Engineer: This site on ATP-dependent dethiobiotin synthetase BioD, from Pseudomonadota, mixes exposed hydrophobic side chains with charges of both signs and open loop backbone. A binder has to cover the greasy parts without stranding the polar groups between them.

The target sequence is: MSNGYFITGTDTGVGKTVSAAALIRLLVAQGKRVAGLKPIASGYEMTPEGLQNEDVQALMAASNVVLDERRVNRYGFEPAIAPHIAASMNQVRIDADAIYRDLCFAQKLADLVVVEGVGGWLVPLSQPFAGREPLSIESLAQRLALPVVLVVGLRLGCLNHALLTAAAIRGSGLPLAGWVANHIDPDFSCCAENLQTLEAMIGAPKLFELPYEPQSPYTVRATKCDPSWLSPDCA

The starting minibinder, 72 residues long, is: MIRVTEIDDDDDNLRVFEIEFTVKDDDGNELPVTIIIQIERESDGSIRILASIRVFKNGIYKTYRLEITIPR

Predicted complex (target, then binder):
């Protein structure tokens, strides 16, 4: 039985956060105590409440376990650029062990912890020339040792990206617990046929779908949910 | 009955308490209540208290939050 999931995506912009928030809400509706974490985030913006990241706020709002925001998001950067570059510009080294301790703390308060990555799977988190073992989303996920949920943004090219990412996740030794179909392009031709292909070829169950919802993306409700997967206490 | 548990303190600057009890509503139904109090000493010597209250009623979890900073 898993006490958490690591959320990754086939690319930037495929809806990892909206999918993670929807998963959290499904688990909360099952009577679970759930915390969402986004340890690494870029693109912080000034709001009336101060400097905030929209993804971090969406995960906190979906969660029914309350954590200090600094434990939800340990590494937050203002520029919307590659995380290892943003970290270097701020003279910060992203520490996977610190993120692991945040996960462990959340797990003491929650039945399930959903951890959202940044970008895709093979994303660097440290400078490659630093003389240490390089850090990536893959190696962070391996450190956290959570089963992986892959978010697939349904658009032209998604088959290749989904299959390559799924293969890389399995090659890392982590279980691919399932995937989420996110309808991000209302004009995507032959979407049903592409969905059938993904269901046949990813090698993991489709957990749910998200309909196209540009007006209220962070509160979109999951559809076509796999009922056997969304009952983790049954194991 | 009220149960108070201190949750693991593998951070010397952080203490976490879980307080569990039930109350009765006007219809006599027992409502479970969980309060979690997180008390952290900051590097500047201030104390930050984050409290949350979770109540389950009518199939819905409601969580309420309070944050207080006590300056050095």
């Amino acid at each position: 039985m898993s006490n958490g999931y690591f959320i990754t995506g086939t690319d930037t912009g495929v809806g990892k956060t909206v999918s993670a928030a929807a998963l959290i809400r499904l688990l909360v509706a099952q009577g679970k105590r759930v915390a969402g974490l986004k340890p690494i985030a870029s693109g912080y913006e000034m709001t009336p409440e101060g400097l905030q990241n929209e993804d971090v706020q969406a995960l906190m709002a979906a969660s029914n376990v309350v954590l200090d925001e600094r434990r939800v998001n340990r590494y937050g950067f203002e520029p919307a650029i590659a995380p290892h570059i943003a970290a270097s510009m701020n003279q910060v080294r992203i520490d996977a062990d610190a993120i692991y301790r945040d996960l462990c703390f959340a797990q003491k308060l929650a039945d399930l912890v959903v951890v959202e990555g940044v970008g895709g799977w093979l994303v660097p988190l440290s400078q490659p020339f630093a003389g240490r073992e390089p850090l990536s989303i893959e190696s962070l996920a391996q450190r956290l040792a959570l089963p992986v949920v892959l978010v697939v943004g349904l658009r032209l090219g998604c088959l290749n990206h989904a299959l390559l990412t799924a293969a890389a996740i399995r090659g890392s030794g982590l279980p691919l617990a399932g995937w989420v179909a996110n309808h991000i392009d209302p004009d995507f031709s032959c979407c049903a046929e592409n969905l059938q292909t993904l269901e046949a070829m990813i090698g993991a169950p489709k957990l749910f779908e998200l309909p196209y919802e540009p007006q209220s993306p962070y509160t979109v409700r999951a559809t076509k949910c796999d009922p056997s997967w969304l009952s983790p206490d049954c194991a | 009955m009220i149960r108070v548990t201190e949750i693991d303190d593998d951070d010397d600057n952080l203490r976490v308490f879980e307080i569990e009890f039930t109350v009765k509503d006007d219809d006599g139904n027992e409502l479970p209540v969980t309060i979690i109090i997180q008390i952290e000493r900051e590097s500047d010597g201030s104390i930050r208290i984050l409290a949350s209250i979770r109540v389950f009623k009518n199939g819905i979890y409601k969580t309420y939050r309070l944050e207080i900073t006590i300056p050095r």

Analyst: Every structure here is computed, so read each effect on binding as a prediction, not a measurement. Each mutant is compared with the parent, meaning the best design so far.

Engineer: What's T63H likely to do to binding?

Analyst: Likely diminish it. Thr63, on the binder's fifth strand, hydrogen-bonds to the backbone of target Asn64. With histidine, the binder has no reliable placement. The larger ring may be unable to reproduce a bond made by a short hydroxyl side chain.

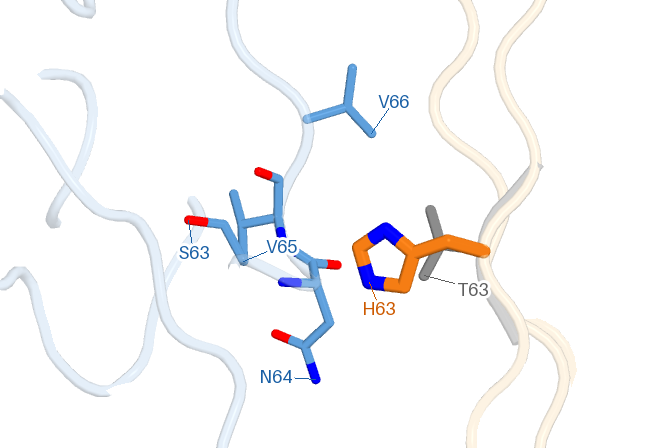
T63H overlaid on the parent's pose near target Ser63, Asn64, Val65 and Val66, with the old side chain gray, the new one orange and target residues blue. Each close-up shows one of several predicted models, with close polar atoms joined by dashes; some don't hold up in repeat predictions, and the text doesn't count them.

Engineer: In the model, does S52T tighten or loosen the complex?

Analyst: It loosens the modelled complex. Binder Ser52, on the fourth strand, rests against target Val66, and the mutant's position is uncertain. Threonine adds only a methyl group, which suggests little room for branching here.

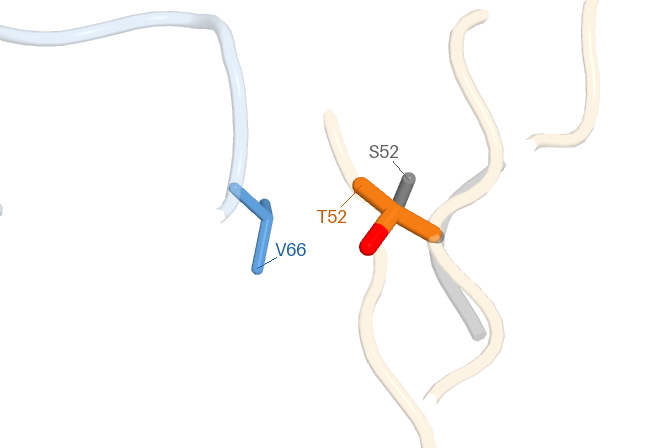
S52T overlaid on the parent's pose beside target Val66.

Engineer: A colleague thinks I7G changes how well the binder holds on. Is that true?

Analyst: Yes, it's predicted to bind more poorly. Ile7, in a binder loop, lies against target Lys108, whose long carbon chain offers a hydrophobic surface. Glycine removes the isoleucine side chain and frees the backbone. Either could explain why no dependable docking emerges.

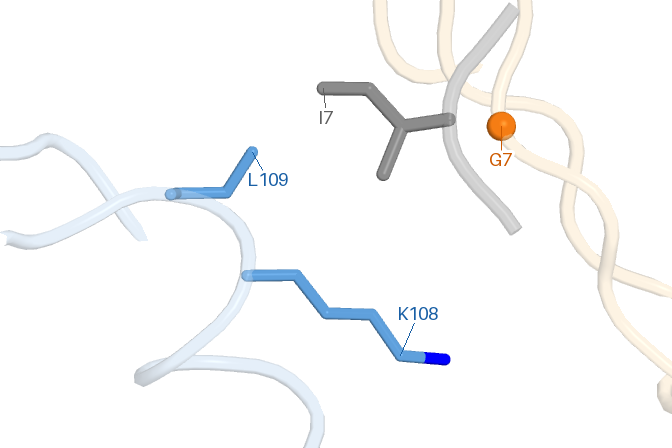
I7G overlaid on the parent's pose near target Lys108 and Leu109.

Engineer: Should D9S go into the affinity-maturation round?

Analyst: Yes; it boosts predicted binding greatly, and this mutant becomes the parent. Asp9, in the same binder loop, has no steady partner, whereas Ser9 settles against Phe105 on a target helix. A small neutral residue is probably easier to seat by an aromatic ring than a strongly hydrated carboxylate.

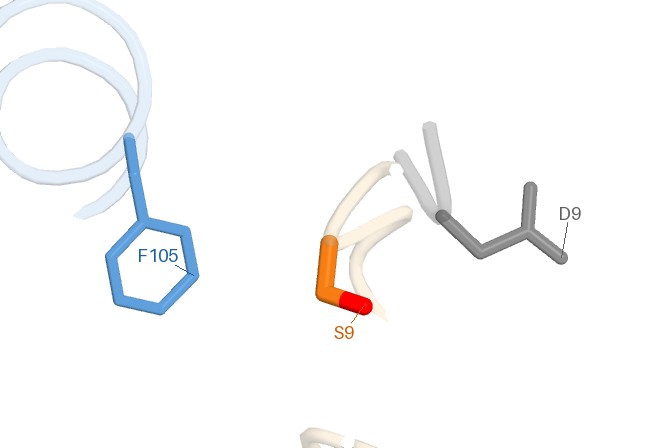
D9S beside target Phe105.

Engineer: Would E42A, L50E and Y61W together hurt or help how the binder sticks?

Analyst: They're predicted to hurt badly. In the parent, third-strand Glu42 forms a salt bridge with target Arg70, fourth-strand Leu50 covers target Val66, Leu67 and Asp68, and fifth-strand Tyr61 lies on target Gly31. The mutant has no trustworthy bound arrangement. It removes a charge pair, puts an acid near another acid and enlarges a ring, so no single edit can take the blame.

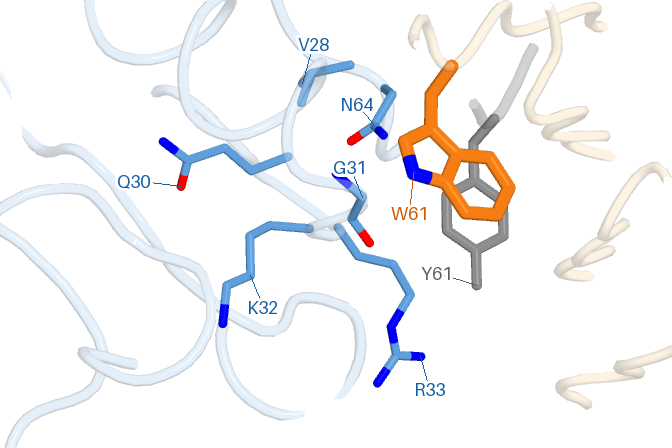
Y61W near target Val28, Gln30, Gly31, Lys32, Arg33 and Asn64.

Engineer: What's R65W likely to do to binding?

Analyst: Likely diminish it sharply. Arg65, on the binder's fifth strand, leans on target Val66. With tryptophan, the binder can't be placed with any certainty. A broad, rigid ring may not fit where a flexible chain does, even beside a hydrophobic partner.

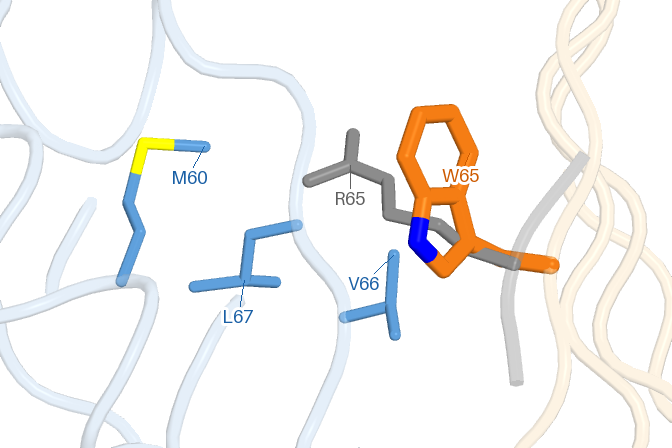
R65W near target Met60, Val66 and Leu67.

Engineer: Does E42S tighten or loosen the modelled complex?

Analyst: It loosens it in the model. Binder Glu42 pairs with target Arg70, while the short, neutral serine only grazes it. Binder Glu40 also loses a salt bridge to target Arg71. Position 42 seems to need glutamate's reach, its charge or both.

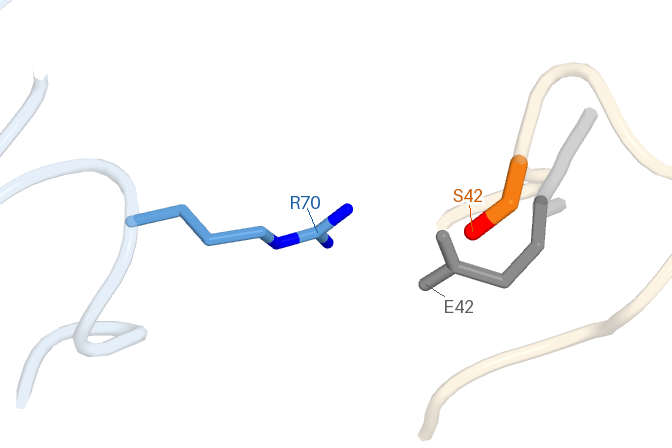
E42S beside target Arg70.

Engineer: My colleague expects R48Q to bind differently from the parent. Does it?

Analyst: Yes, predicted binding is far poorer, with no well-defined docking. That is surprising, because Arg48, on the binder's fourth strand, sits near target Arg70, and glutamine should relieve the repulsion. In the starting design Arg48 also pairs with target Asp68, so its charge may be useful, but the parent's contacts don't explain the loss.

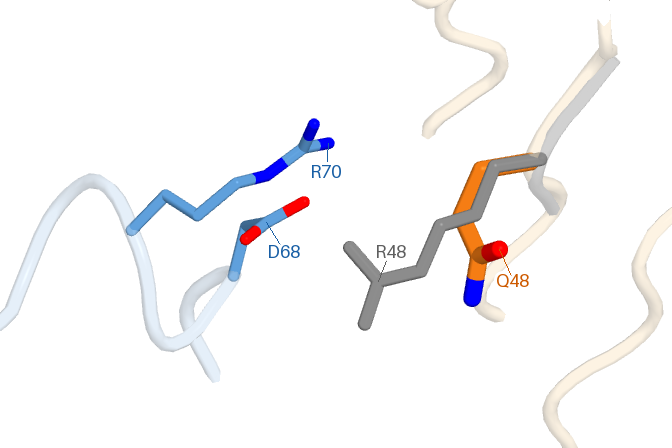
R48Q overlaid on the parent's pose near target Asp68 and Arg70.

Engineer: Should E40Y be carried forward?

Analyst: Yes; it improves predicted binding and joins D9S in the parent. Glu40, on the binder's third strand, forms salt bridges with target Arg70 and Arg71 but lies close to the negative Asp68. Tyr40 gives up those bridges and rests against that aspartate. Trading repulsion for packing apparently outweighs the lost charge pairs.

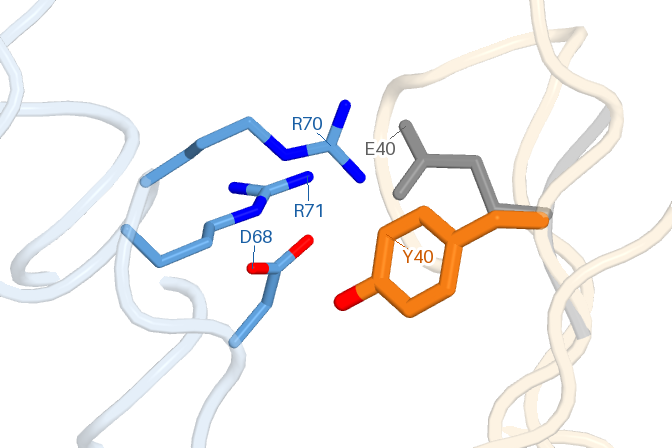
E40Y near target Asp68, Arg70 and Arg71.

Engineer: Would Y61L hurt or help the binder's grip?

Analyst: It's predicted to hurt. In this parent, Tyr61 lies across target Gly31 and Arg33. Leucine merely brushes those residues and the target's Lys32 and Asn64, and binder Leu50 loses touch with target Leu67. A long, flat ring probably covers this surface better than a shorter, branched chain.

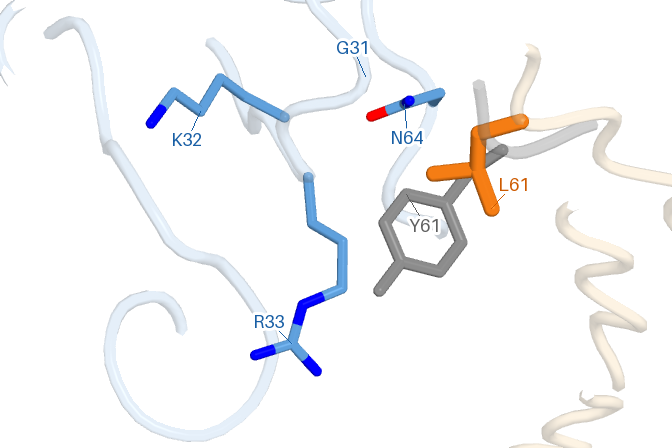
Y61L near target Gly31, Lys32, Arg33 and Asn64.

Engineer: What's the likely effect of R65I?

Analyst: Predicted binding diminishes. Binder Ile65 touches target Val66 just as arginine does, so the contacts offer no clear cause. Taken with tryptophan, it suggests that this position prefers a flexible or positive side chain to a hydrophobic one.

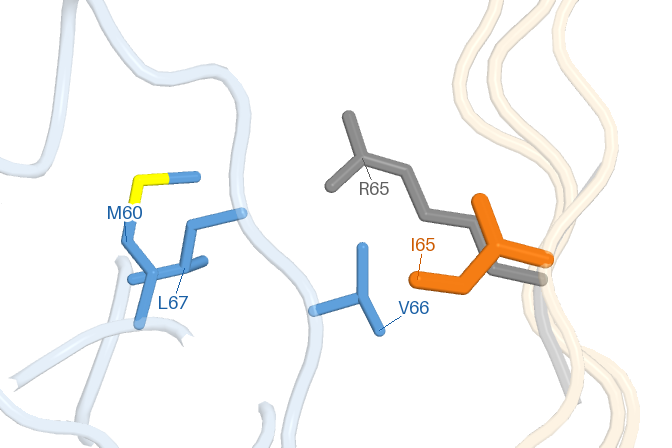
R65I near target Met60, Val66 and Leu67.

Engineer: In the model, does Q38Y tighten or loosen the complex?

Analyst: It loosens the modelled complex. Gln38, on the binder's third strand, hydrogen-bonds to the backbone of target Val66. Tyrosine keeps that bond and also reaches target Phe105 and Leu109. Elsewhere, binder Tyr61 picks up target Lys32, while binder Leu50 leaves target Leu67. The ring may nudge the sheet out of position, though the cause is unclear. Extra contacts don't guarantee a better design.

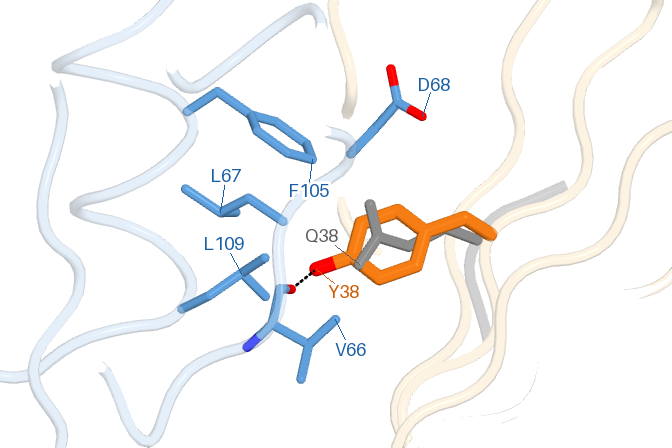
Q38Y near target Val66, Leu67, Asp68, Phe105 and Leu109.

Engineer: Is it true, as my colleague thinks, that E42K makes a difference to binding?

Analyst: Yes, the mutant is expected to bind more poorly. The salt bridge from binder Glu42 to target Arg70 gives way to neighbouring positive charges. Binder Arg48 is no longer near that arginine, and binder Leu50 comes off target Val66 and Leu67. Together with serine, this argues for an acid at position 42.

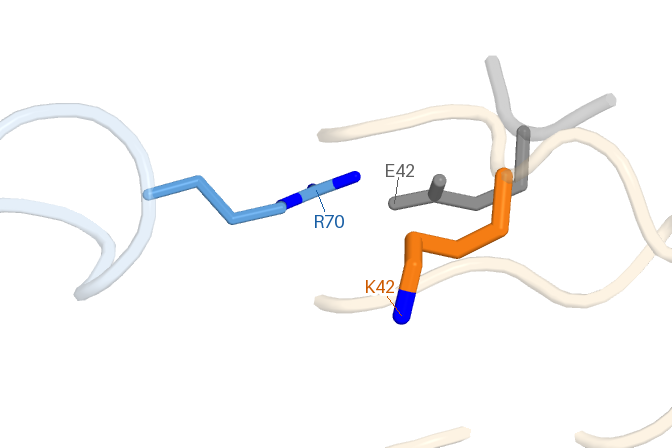
E42K beside target Arg70.

Engineer: Should L50Y go into affinity maturation?

Analyst: No; it severely undermines predicted binding. Binder Leu50 spans target Val66, Leu67 and Asp68. Tyrosine still touches Val66 and Asp68, even hydrogen-bonding to the latter, but misses Leu67. Salt bridges appear from binder Asp10 to target Lys108 and from binder Glu18 to target Arg33. However, binder Tyr61 leaves that arginine, and binder Thr63 loses its bond to target Asn64. The added bulk plausibly shifts how the whole sheet sits.

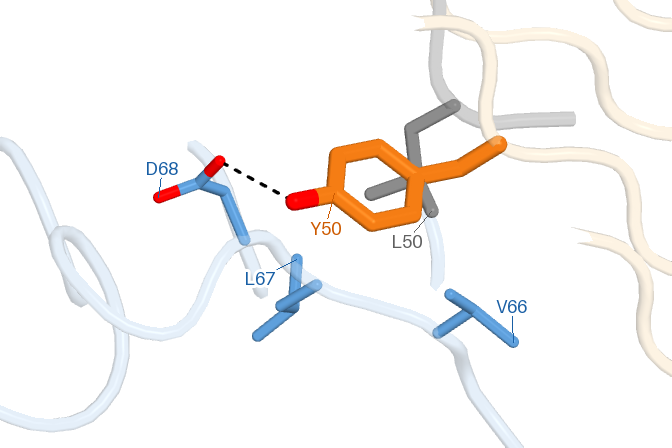
L50Y near target Val66, Leu67 and Asp68.

Engineer: Would R65K hurt or help how the binder sticks?

Analyst: It's predicted to help, and the parent takes it on. Binder Lys65 stays against target Val66 and adds hydrogen bonds to the backbone of target Met60 and Ser63. Its slim, flexible chain may deliver a charged tip where arginine fits less well, something neither isoleucine nor tryptophan can offer.

Other contacts shift too. Binder Glu18 pairs with target Arg33, binder Arg54 bonds to the backbone of target Gly31, and binder Glu42 nears the like-charged target Asp68. The binder's Leu50, Tyr61 and Thr63 lose their respective contacts with target Leu67, Arg33 and Asn64, so the gain may not be purely local.

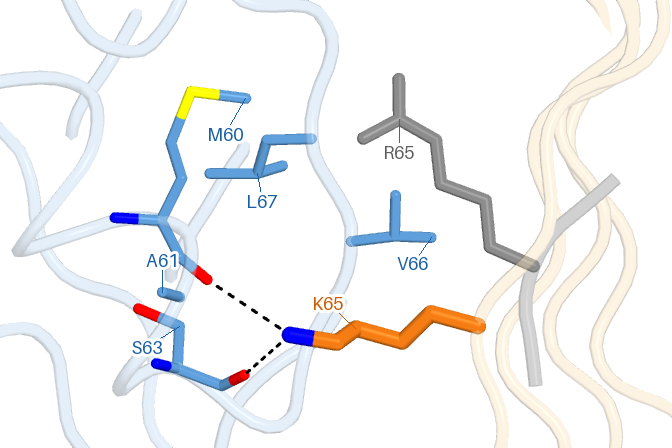
R65K near target Met60, Ala61, Ser63, Val66 and Leu67.

Engineer: What are T34I, I36V and R54N together likely to do?

Analyst: They're predicted to enhance binding, and all three pass into the parent. On the binder's third strand, Thr34 has no steady partner, whereas Ile34 lies against target Arg33, and Val36 keeps the contact that Ile36 makes with target Leu109. On the fourth strand, Arg54 bonds to target Gly31 but presses against the positive Arg33, while Asn54 only skims target Asn64.

Binder Gly59 now makes a backbone-to-backbone hydrogen bond with target Gly31, binder Ile60 meets target Ala29, and binder Ser9 regains a lapsed contact with target Phe105. Binder Tyr61 leaves Gly31, and binder Lys65 loses its bonds to the target backbone. Giving target Arg33 a hydrophobic neighbour in place of a positive one is a plausible benefit, but no edit can be credited alone.

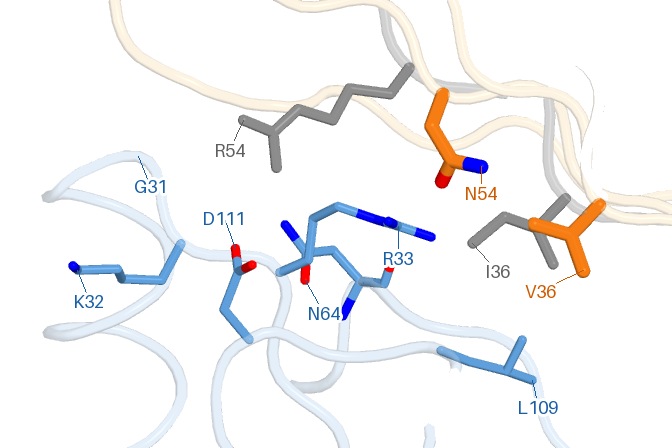
R54N and I36V near target Gly31, Lys32, Arg33, Asn64, Leu109 and Asp111.

Engineer: Does I60K tighten or loosen the modelled complex?

Analyst: Neither; predicted binding is about the same, so the parent stays. Ile60, on the binder's fifth strand, sits against target Ala29, while lysine makes only glancing contact with target Val28, Ala29 and Gly31. That packing seems to contribute little.

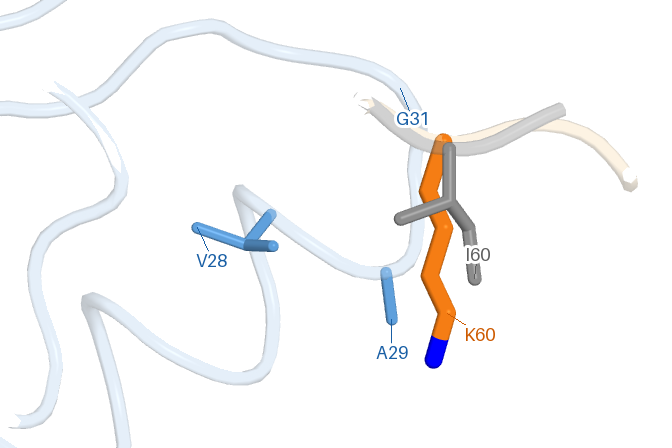
I60K near target Val28, Ala29 and Gly31.

Engineer: Which design comes out best overall?

Analyst: The one carrying D9S, T34I, I36V, E40Y, R54N and R65K. It is predicted to bind far better than the starting design, and its modelled interface is well defined.

Its sequence is: MIRVTEIDSDDDNLRVFEIEFTVKDDDGNELPVIIVIQIYRESDGSIRILASINVFKNGIYKTYKLEITIPR

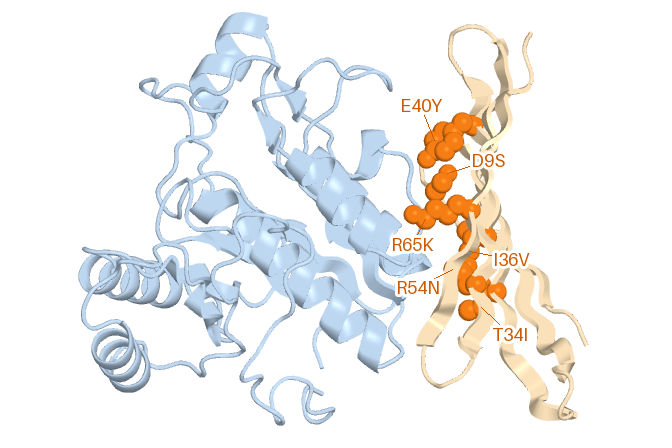
The whole final complex, with the target pale blue, the binder pale orange and the side chains that differ from the start as orange spheres.

Engineer: So what does this target want from a binder?

Analyst: The predictions favor a sheet that fits closely over the target loop from Asn64 to Asp68. Binder Gln38 and Thr63 supply hydrogen bonds to its backbone. A small Ser52 and a flexible Lys65 meet target Val66, while Leu50 and a neutral Tyr40 cover target Asp68. Beside them, the predictions favor keeping binder Glu42 for target Arg70, and binder Arg48, which pairs with Asp68 in the best design.

On the helix bearing target Phe105, Lys108 and Leu109, they favor uncharged partners: the binder's Ile7 and Ser9, along with Leu14, Val16 and Val36, whose separate contributions are untested. Around target Arg33, the best design places binder Glu18, Ile34 and Tyr61, with no competing positive charge at position 54. Binder position 60 looks more tolerant, accepting lysine.

The edits to avoid, by these predictions, are added bulk at binder positions 38, 50, 52 and 63, hydrophobic replacements at 65, glycine at 7, leucine at 61, and loss of the existing charge at 42 or 48.